# Side-chain changes in a minibinder against protein-L-isoaspartate O-methyltransferase

The target was protein-L-isoaspartate O-methyltransferase from Rhodospirillales.

Target sequence: MADFAALRRLMLESQIKTNKVTDGRVHEALLAVPREEFVPEALKPVAYVDEDLSIGGGRYLVEPRVFARMLQEAAIRSTDKVLDLGAGAGYTSAVLGHIAGQVVALEADAGLADKAKAAVAGLGLGNVTVVVGDLTKGHAAAGPYDVILLEASVPEVPAALFAQLAEGGRLIAVLRDGPIGVATLYTKVGGVVGNRPLFDAATPALPGFARPAAFVF

Starting binder sequence: DDDDEDEAEAFQKLRQLADKLKYARDNGLDEEYYEYMKEFVKQVYKLFGPKPSEEYEEFFREFGLD

Backbone model:
């Protein structure tokens, strides 16, 4: 049996730190969360390889380098309320639970949401709340949010998510409407949402965000 | 045909990597294990394309890596 704690540290040292992730709080959160517990049993041997990992139902854990860089760019504070959009089995929410003040984990698949609930409870993360709902609508009832994190590629960010950002809030997502995705940071200042491209990223699409086909007669 | 030969070479490379993985695991060589597993994943993707998660259980059991 592989030593998962050793593999977790190797992920941090050889893939995360070497890819411009310098935030010590991100490092500590990655070490605190056993990524192997968030993947199917068959995938535990590859849990710490820098790849997108299937968790079933067309859903994935994002490769660690992309995930860690997105966390750092969101500039999450210990007082922030974060919406983790598309929480899956709860890995990202568990990492966020070690950094943010509160985490709302939104997941559309009830089965994945149940797994996420069990995982965060097992880790003692009382600041993480799992909610089942439509990802494109966010979760306004617990808003506004200081950070909204989209855990996969989308062709565009729905306006409803920007409406749920607090003043000074940040939303980070991978925008992909073709072969190349771009991790992009959105910031709300004075009620206006601006954006800044960060880095290229190839992440799986988030189901339910496809643009409608144009109607032509 | 040519596709059959390419697949045979890829499977042979997976077997060689699996032998290295087992050696590293059995001897506590965590850094080598990590590097060989990265290469193993790359070879699986060559055979089955991106996101071949369904194949890992069968490969790990077949090669004694579970």
């Amino acid at each position: 049996m592989a030593d998962f704690a050793a593999l977790r540290r190797l992920m941090l040292e050889s893939q995360i730190k070497t890819n411009k992730v310098t935030d010590g709080r991100v490092h500590e959160a990655l070490l605190a969360v056993p990524r192997e517990e968030f993947v199917p049993e068959a995938l535990k041997p590859v849990a710490y390889v820098d790849e997108d990992l299937s968790i079933g139902g067309g859903r994935y854990l994002v490769e660690p380098r992309v995930f860690a860089r997105m966390l750092q760019e969101a500039a999450i504070r210990s007082t922030d309320k974060v919406l983790d959009l598309g929480a899956g089995a709860g890995y990202t929410s568990a990492v966020l639970g070690h950094i943010a003040g509160q985490v709302v984990a939104l997941e559309a698949d009830a089965g994945l949401a149940d797994k996420a609930k069990a995982a965060v409870a097992g880790l003692g993360l009382g600041n993480v709340t799992v909610v089942v709902g439509d990802l494109t609508k966010g979760h306004a009832a617990a808003g506004p949010y200081d950070v909204i994190l989209l855990e996969a590629s989308v062709p565009e960010v729905p306006a409803a998510l920007f409406a749920q950002l607090a003043e000074g809030g940040r939303l980070i997502a991978v925008l992909r409407d073709g072969p190349i995705g771009v991790a992009t940071l959105y910031t709300k200042v004075g009620g206006v949402v601006g954006n800044r491209p960060l880095f290229d990223a190839a992440t799986p699409a988030l189901p339910g965000f496809a643009r409608p086909a144009a109607f032509v007669f | 045909d040519d596709d059959d030969e390419d697949e045979a070479e890829a499977f042979q490379k997976l077997r060689q990597l699996a032998d290295k993985l087992k050696y590293a695991r059995d001897n506590g060589l965590d850094e080598e294990y990590y590097e060989y597993m990265k290469e193993f994943v790359k070879q699986v993707y060559k055979l089955f394309g991106p996101k071949p998660s369904e194949e890992y259980e069968e490969f790990f059991r077949e090669f004694g890596l579970d």

All structures and effects on binding described here are computed predictions, and none was measured.

## E57Q+F60W

E57Q+F60W rendered the binder less potent in the predictions. In the binder's third helix, Glu57 had rested on target Ala42, and Phe60 on target Ala42, Pro45 and Val46. The variant could not be placed reliably on the target. Tryptophan may have been too large for this nonpolar patch, but either change could have been responsible.

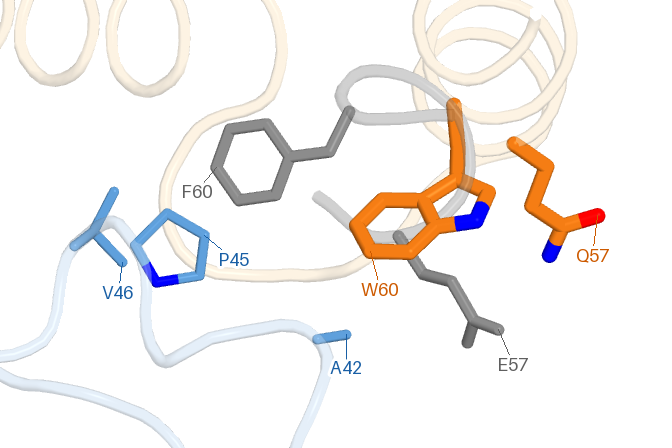
E57Q+F60W laid onto the parent's pose near target Ala42, Pro45 and Val46, with old side chains gray, new ones orange and target residues blue. Dashes in these pictures mark polar contacts in a single prediction; the text follows the consensus of the predictions, so the two can differ.

## S53A

S53A brought a predicted loss in complex formation. Binder Ser53, in the loop before the third helix, had touched target Leu43 and hydrogen-bonded to the backbone of target Ser54. With alanine, no dependable binding arrangement emerged, perhaps because the serine hydroxyl had helped hold the loop in place.

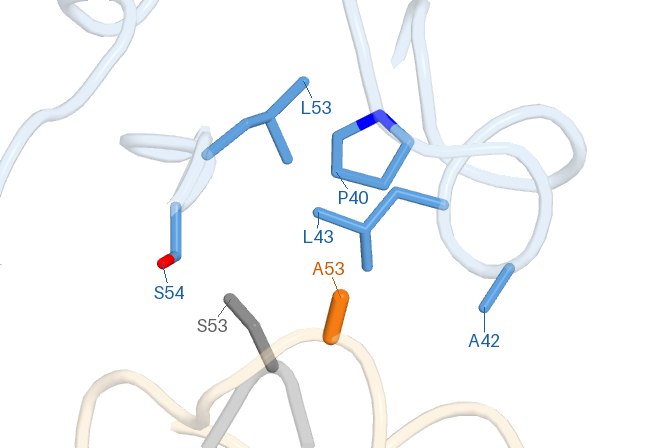
S53A beside target Pro40, Ala42, Leu43, Leu53 and Ser54.

## K51Q

K51Q was expected to leave the binder about as able to bind as before. Lys51, in the same binder loop, had leaned on target Tyr60, whereas glutamine only grazed target Ser54. The tyrosine contact therefore seemed to contribute little. The starting design remained the parent sequence, the one on which each new variant was built.

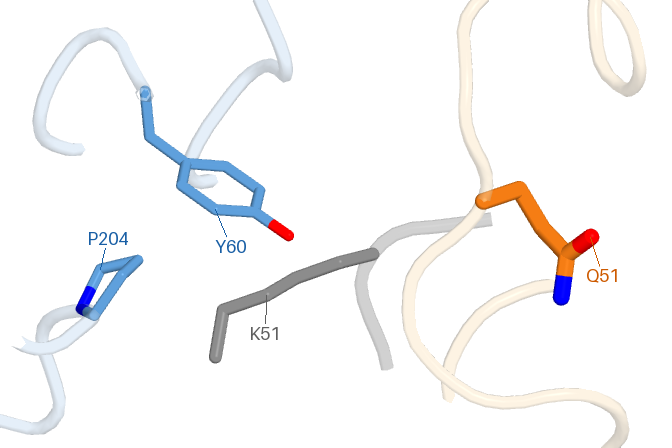
K51Q with target Tyr60 and Pro204.

## K38N

The modelled interaction benefited from K38N. Lys38, in the binder's second helix, had lain against target Val49. Asparagine kept that contact and added a hydrogen bond to the backbone of target Asp50. Its short amide has less flexibility to lose than a lysine, which plausibly made this bond inexpensive to form. The variant became the parent sequence.

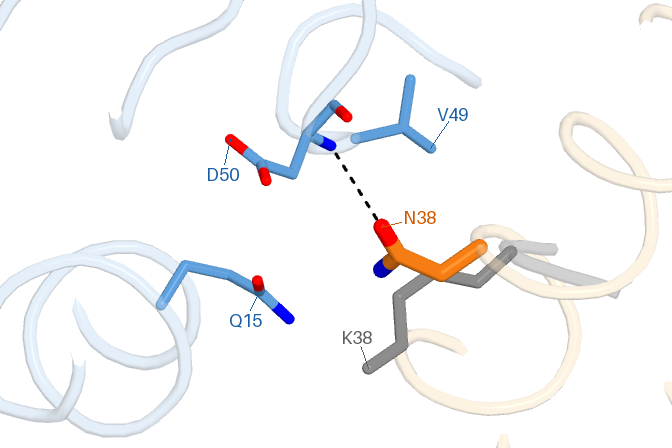
K38N near target Gln15, Val49 and Asp50.

## Y34V+K51F

In the computed complex, Y34V+K51F bound far less favorably than the parent sequence. Tyr34, in the binder's second helix, had nestled among target Leu7, Leu10, Met11, Gln15 and Tyr48, hydrogen-bonding to the Tyr48 backbone. Binder Lys51 had touched target Tyr60 and made a backbone hydrogen bond with it.

The variant had no convincing placement. Valine lacks both the reach and the hydroxyl of tyrosine, making it a likely cause, although its effect was not separated from that of K51F.

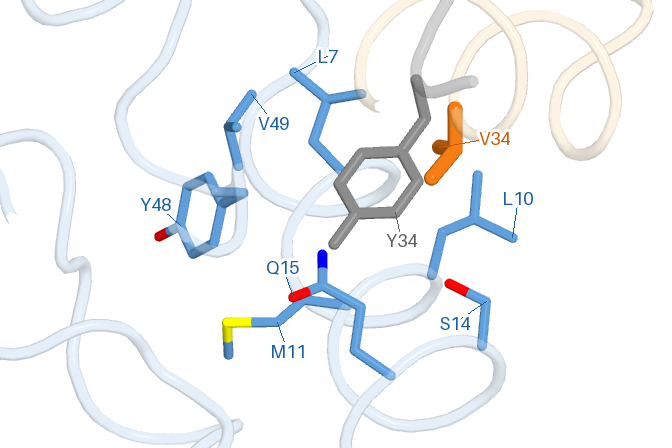
Y34V among target Leu7, Leu10, Met11, Gln15 and Tyr48.

## L65V

L65V made no appreciable difference to predicted potency. Leu65, near the binder's C-terminus, had only brushed target Pro45, and valine made no lasting contact, as might be expected at the rim of an interface. Elsewhere, binder Ser53 gained contact with target Leu43, while binder Asp30 and Tyr33 lost target Ala6 and Ala2, respectively. The change was not kept.

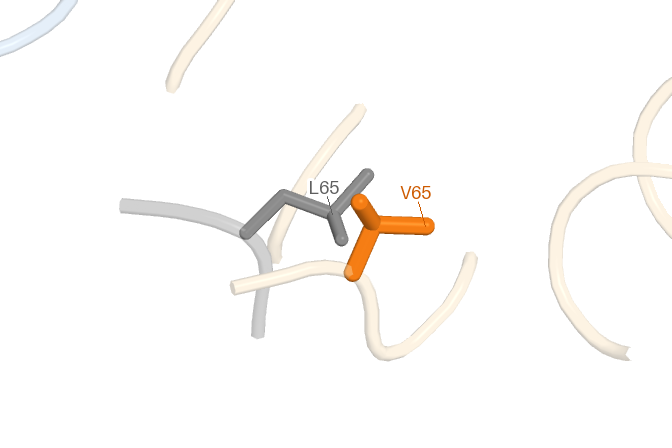
L65V, with no target residue near enough to draw.

## D30L+M37A

D30L+M37A had little computed consequence for complex formation. In the binder's second helix, Asp30 had touched target Ala6, and leucine extended this contact to target Leu7 and Leu10. Binder Met37 had covered target Val46 and Val49, which alanine scarcely reached. A hydrophobic gain may have offset a hydrophobic loss, but neither change was tried alone. The parent sequence stayed the same.

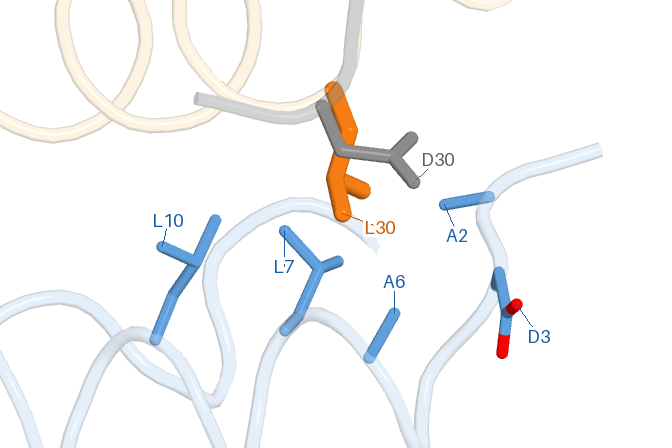
D30L near target Ala2, Asp3, Ala6, Leu7 and Leu10.

## E35K

E35K was predicted to leave the binder better able to bind. Neither glutamate nor lysine at this second-helix position touched the target consistently, so contacts did not explain the gain. Reversing a charge on this very acidic binder might have eased long-range repulsion from target Asp50, Glu51 and Asp52. E35K joined K38N in the parent sequence.

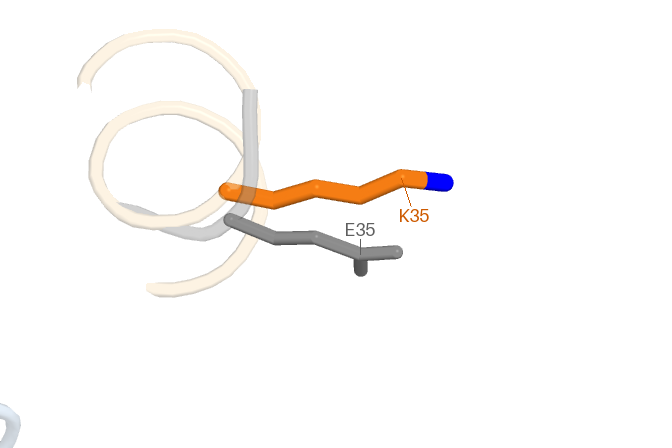
E35K, with no target residue in drawing range.

## F63L

The predicted interaction suffered greatly from F63L. Neither Phe63, in the binder's third helix, nor its replacement had a persistent target contact. However, binder Tyr33 lost a hydrogen bond to the backbone of target Pro45, and binder Met37 lost contact with target Tyr48. The aromatic ring may have supported the binder's own fold and so positioned the interface indirectly.

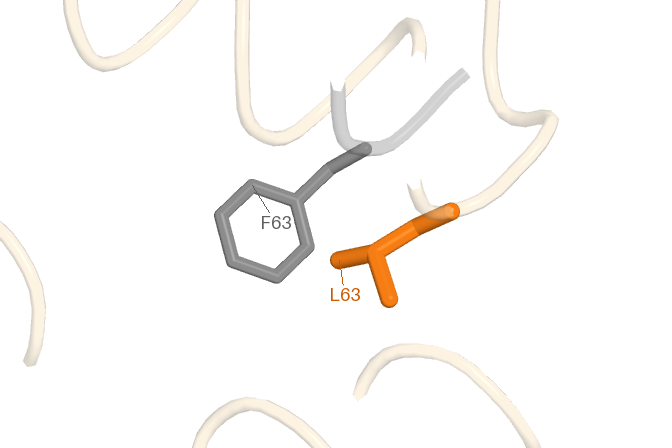
F63L, with no target residue close enough to show.

## K51L

As modelled, the K51L variant bound less favorably than the parent sequence. In this parent, binder Lys51 had lain against target Asp52, Tyr60 and Pro204, forming a salt bridge with Asp52. Leucine merely skimmed target Ser54. The bond from binder Tyr33 to target Pro45 also disappeared, as did the contact of binder Met37 with target Tyr48.

Losing the charge probably mattered here because it had a partner, whereas the parent that tolerated K51Q had shown no such salt bridge.

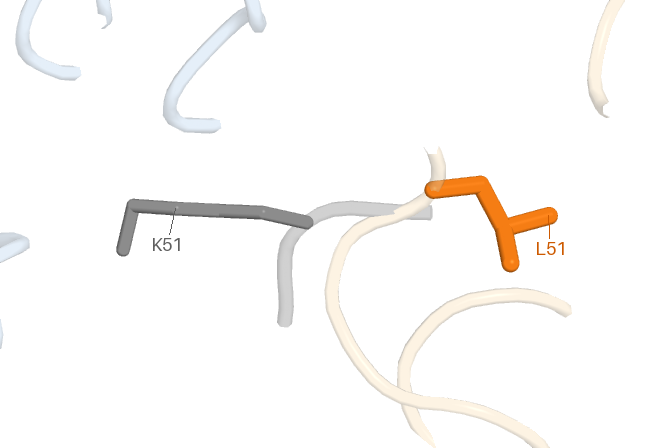
K51L, with the parent laid onto the variant's pose and no target residue near enough to draw.

## V41L

V41L rendered the binder much less potent in the predictions. Val41, in the binder's second helix, had fitted against target Val46, Val49 and Glu51, and the leucine variant found no trustworthy docking position. Both side chains are hydrophobic, so the likely problem was shape: a snug site can reject an extra carbon and a shifted branch point.

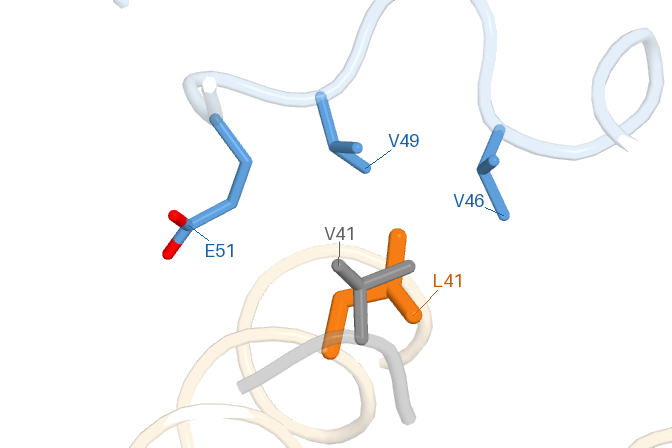
V41L beside target Val46, Val49 and Glu51.

## E54G+E57M

The computed consequence of E54G+E57M was a loss in complex formation. In the binder's third helix, position 54 had no regular target contact before or after, and methionine touched target Ala42 as Glu57 had. Binder Tyr33 and Met37 lost their respective links to target Pro45 and Tyr48, although binder Asp30 no longer sat near the like-charged target Asp3. Glycine may have loosened the helix, but its share of the loss was unresolved.

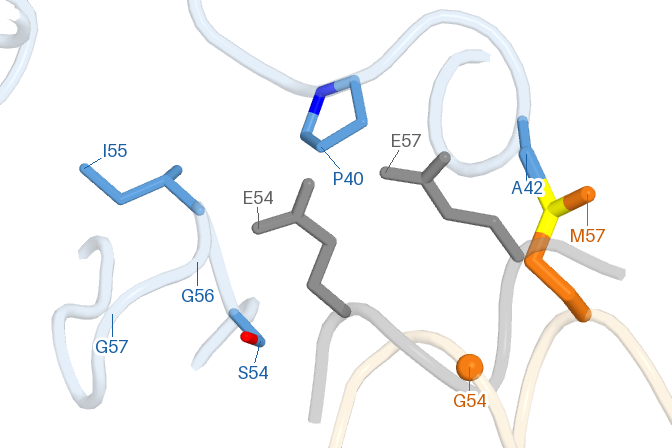
E54G+E57M near target Pro40, Ala42 and Ser54 through Gly57.

## N38F

N38F was expected to leave the binder far less able to bind. Binder Asn38 had touched target Val49 and bonded to the backbone of target Asp50, while the variant yielded no credible complex. Lysine had been accommodated here without that bond, so the rigid, bulky ring probably added a steric problem to the loss of the amide.

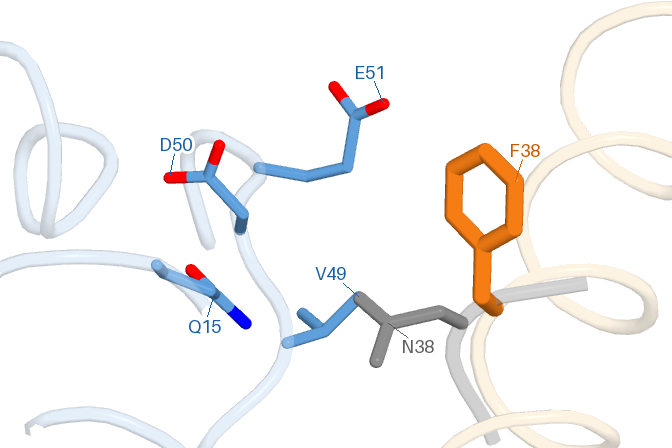
N38F laid onto the parent's pose near target Gln15, Val49, Asp50 and Glu51.

## Y33W+P50H

The modelled interaction benefited from Y33W+P50H. Tyr33, in the binder's second helix, had touched target Ala2 and Leu7 and bonded to the backbone of target Pro45. Tryptophan gave up that bond and lay against target Met1 and Leu7, nonpolar partners suited to its broad ring. Binder loop position 50 had no stable target contact as either proline or histidine.

Elsewhere, binder Pro52 gained contact with target Leu43, binder Asp30 moved from target Asp3 and Ala6 to Ala2, and binder Met37 lost target Tyr48. The larger ring, a rearranged loop or both may have helped. Both changes entered the parent sequence.

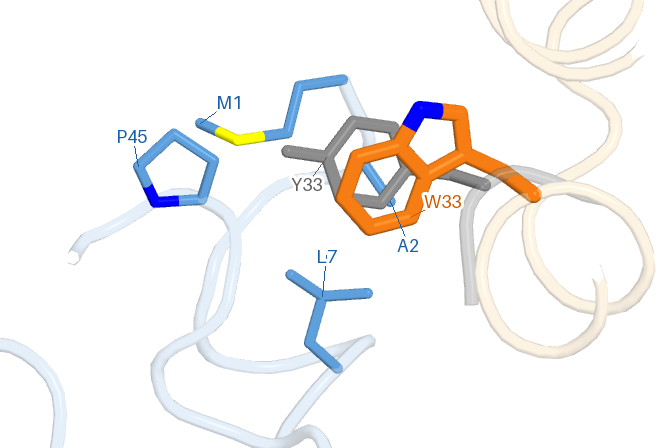
Y33W with target Met1, Ala2, Leu7 and Pro45.

## P52S

In the predicted complex, P52S bound less favorably than the parent sequence. Binder loop residue Pro52 had sat against target Leu43, Glu51 and Leu53, with a backbone-to-backbone hydrogen bond to target Ser54. Serine retained only a faint contact with Ser54.

Binder Lys51 also lost its salt bridges to target Glu51 and Asp52, and binder Glu54 left target Pro40. New contacts from binder Tyr45 to target Glu51, and from binder His50 to target Asp52 and Tyr60, apparently did not compensate. Proline's rigid ring may have held the loop in shape.

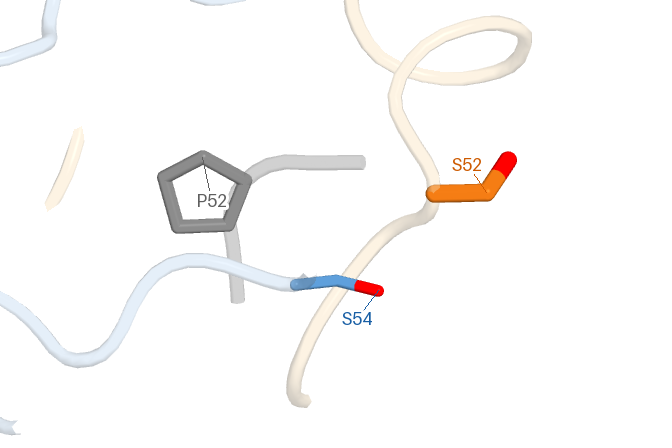
P52S near target Ser54, with the parent laid onto the variant's pose.

## K51L in the parent carrying Y33W+P50H

In this background, K51L sharply reduced predicted potency. Binder Lys51 had formed salt bridges with target Glu51 and Asp52, whereas leucine just grazed target Ser54. Binder Pro52 also came away from target Leu43, Glu51 and Leu53. Binder Tyr45 gained contact with target Glu51 and a bond to the Asp52 backbone, and binder Ser53 reached target Pro40. The larger penalty this time suggested that the loop had come to depend more on the lysine's charge.

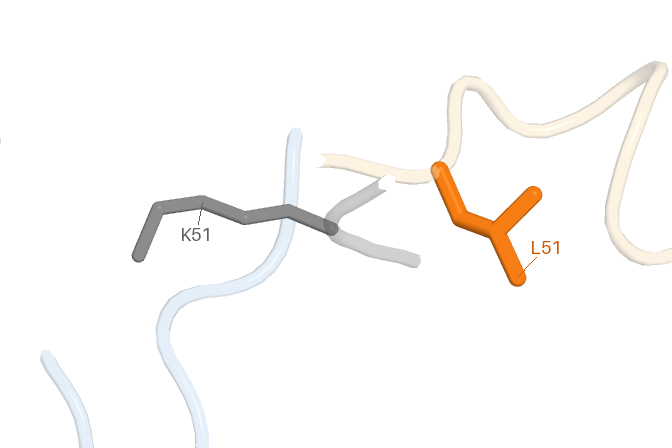
K51L, with the Y33W+P50H parent laid onto the variant's pose and no target residue in drawing range.

## Y45R

Y45R brought a large predicted loss in complex formation. Tyr45, in the binder's second helix, had hardly touched target Glu51. Arginine pressed against it and formed salt bridges with target Glu51 and Asp52. Binder Ser53 gained target Leu43, but binder Pro52 lost its hold on target Leu43, Glu51 and Leu53. Arginine may have competed for the acids already paired with binder Lys51 and displaced the loop, at a cost greater than the new salt bridges repaid.

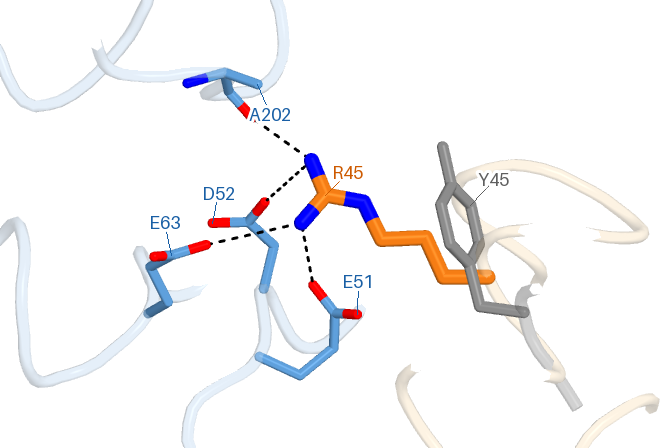
Y45R with target Glu51, Asp52, Glu63 and Ala202.

## The design with Y33W+E35K+K38N+P50H

The best design carried Y33W+E35K+K38N+P50H. It was predicted to bind far better than the starting design, and its interface was modelled with confidence.

Final binder sequence: DDDDEDEAEAFQKLRQLADKLKYARDNGLDEEWYKYMNEFVKQVYKLFGHKPSEEYEEFFREFGLD

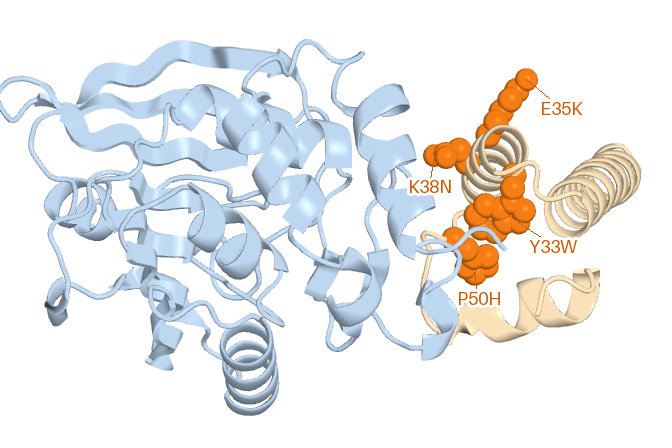
The whole final complex, with the target pale blue, the binder pale orange and the side chains that differ from the start as orange spheres.

## What the predictions favored for this target

Along the binder's second helix, the predictions favored aromatic and closely fitted nonpolar side chains. Binder Tyr34 lay among target Leu10, Met11, Gln15 and Tyr48 and bonded to the Tyr48 backbone, while binder Trp33, adopted only together with His50, covered target Met1 and Leu7. Binder Met37 and the compact Val41 met target Val46 and Val49. A small amide was preferred at binder position 38, within reach of the target Asp50 backbone, and lysine was preferred to glutamate at position 35.

Beyond that helix, the predictions favored a positive charge at binder position 51, facing target Glu51 and Asp52, followed by a proline seated on target Leu43 and Leu53. Binder Tyr56 and Phe60 added aromatic contacts with target Leu43, Pro45 and Val46, and binder Phe63 appeared worth keeping despite its lack of direct contact.

The predictions disfavored leucine at binder positions 41, 51 and 63, phenylalanine at 38, arginine at 45, serine at 52 and alanine at 53. The pairs Y34V+K51F, E57Q+F60W and E54G+E57M also fared poorly. Added bulk or charge was generally a poor trade when it disturbed contacts already in place.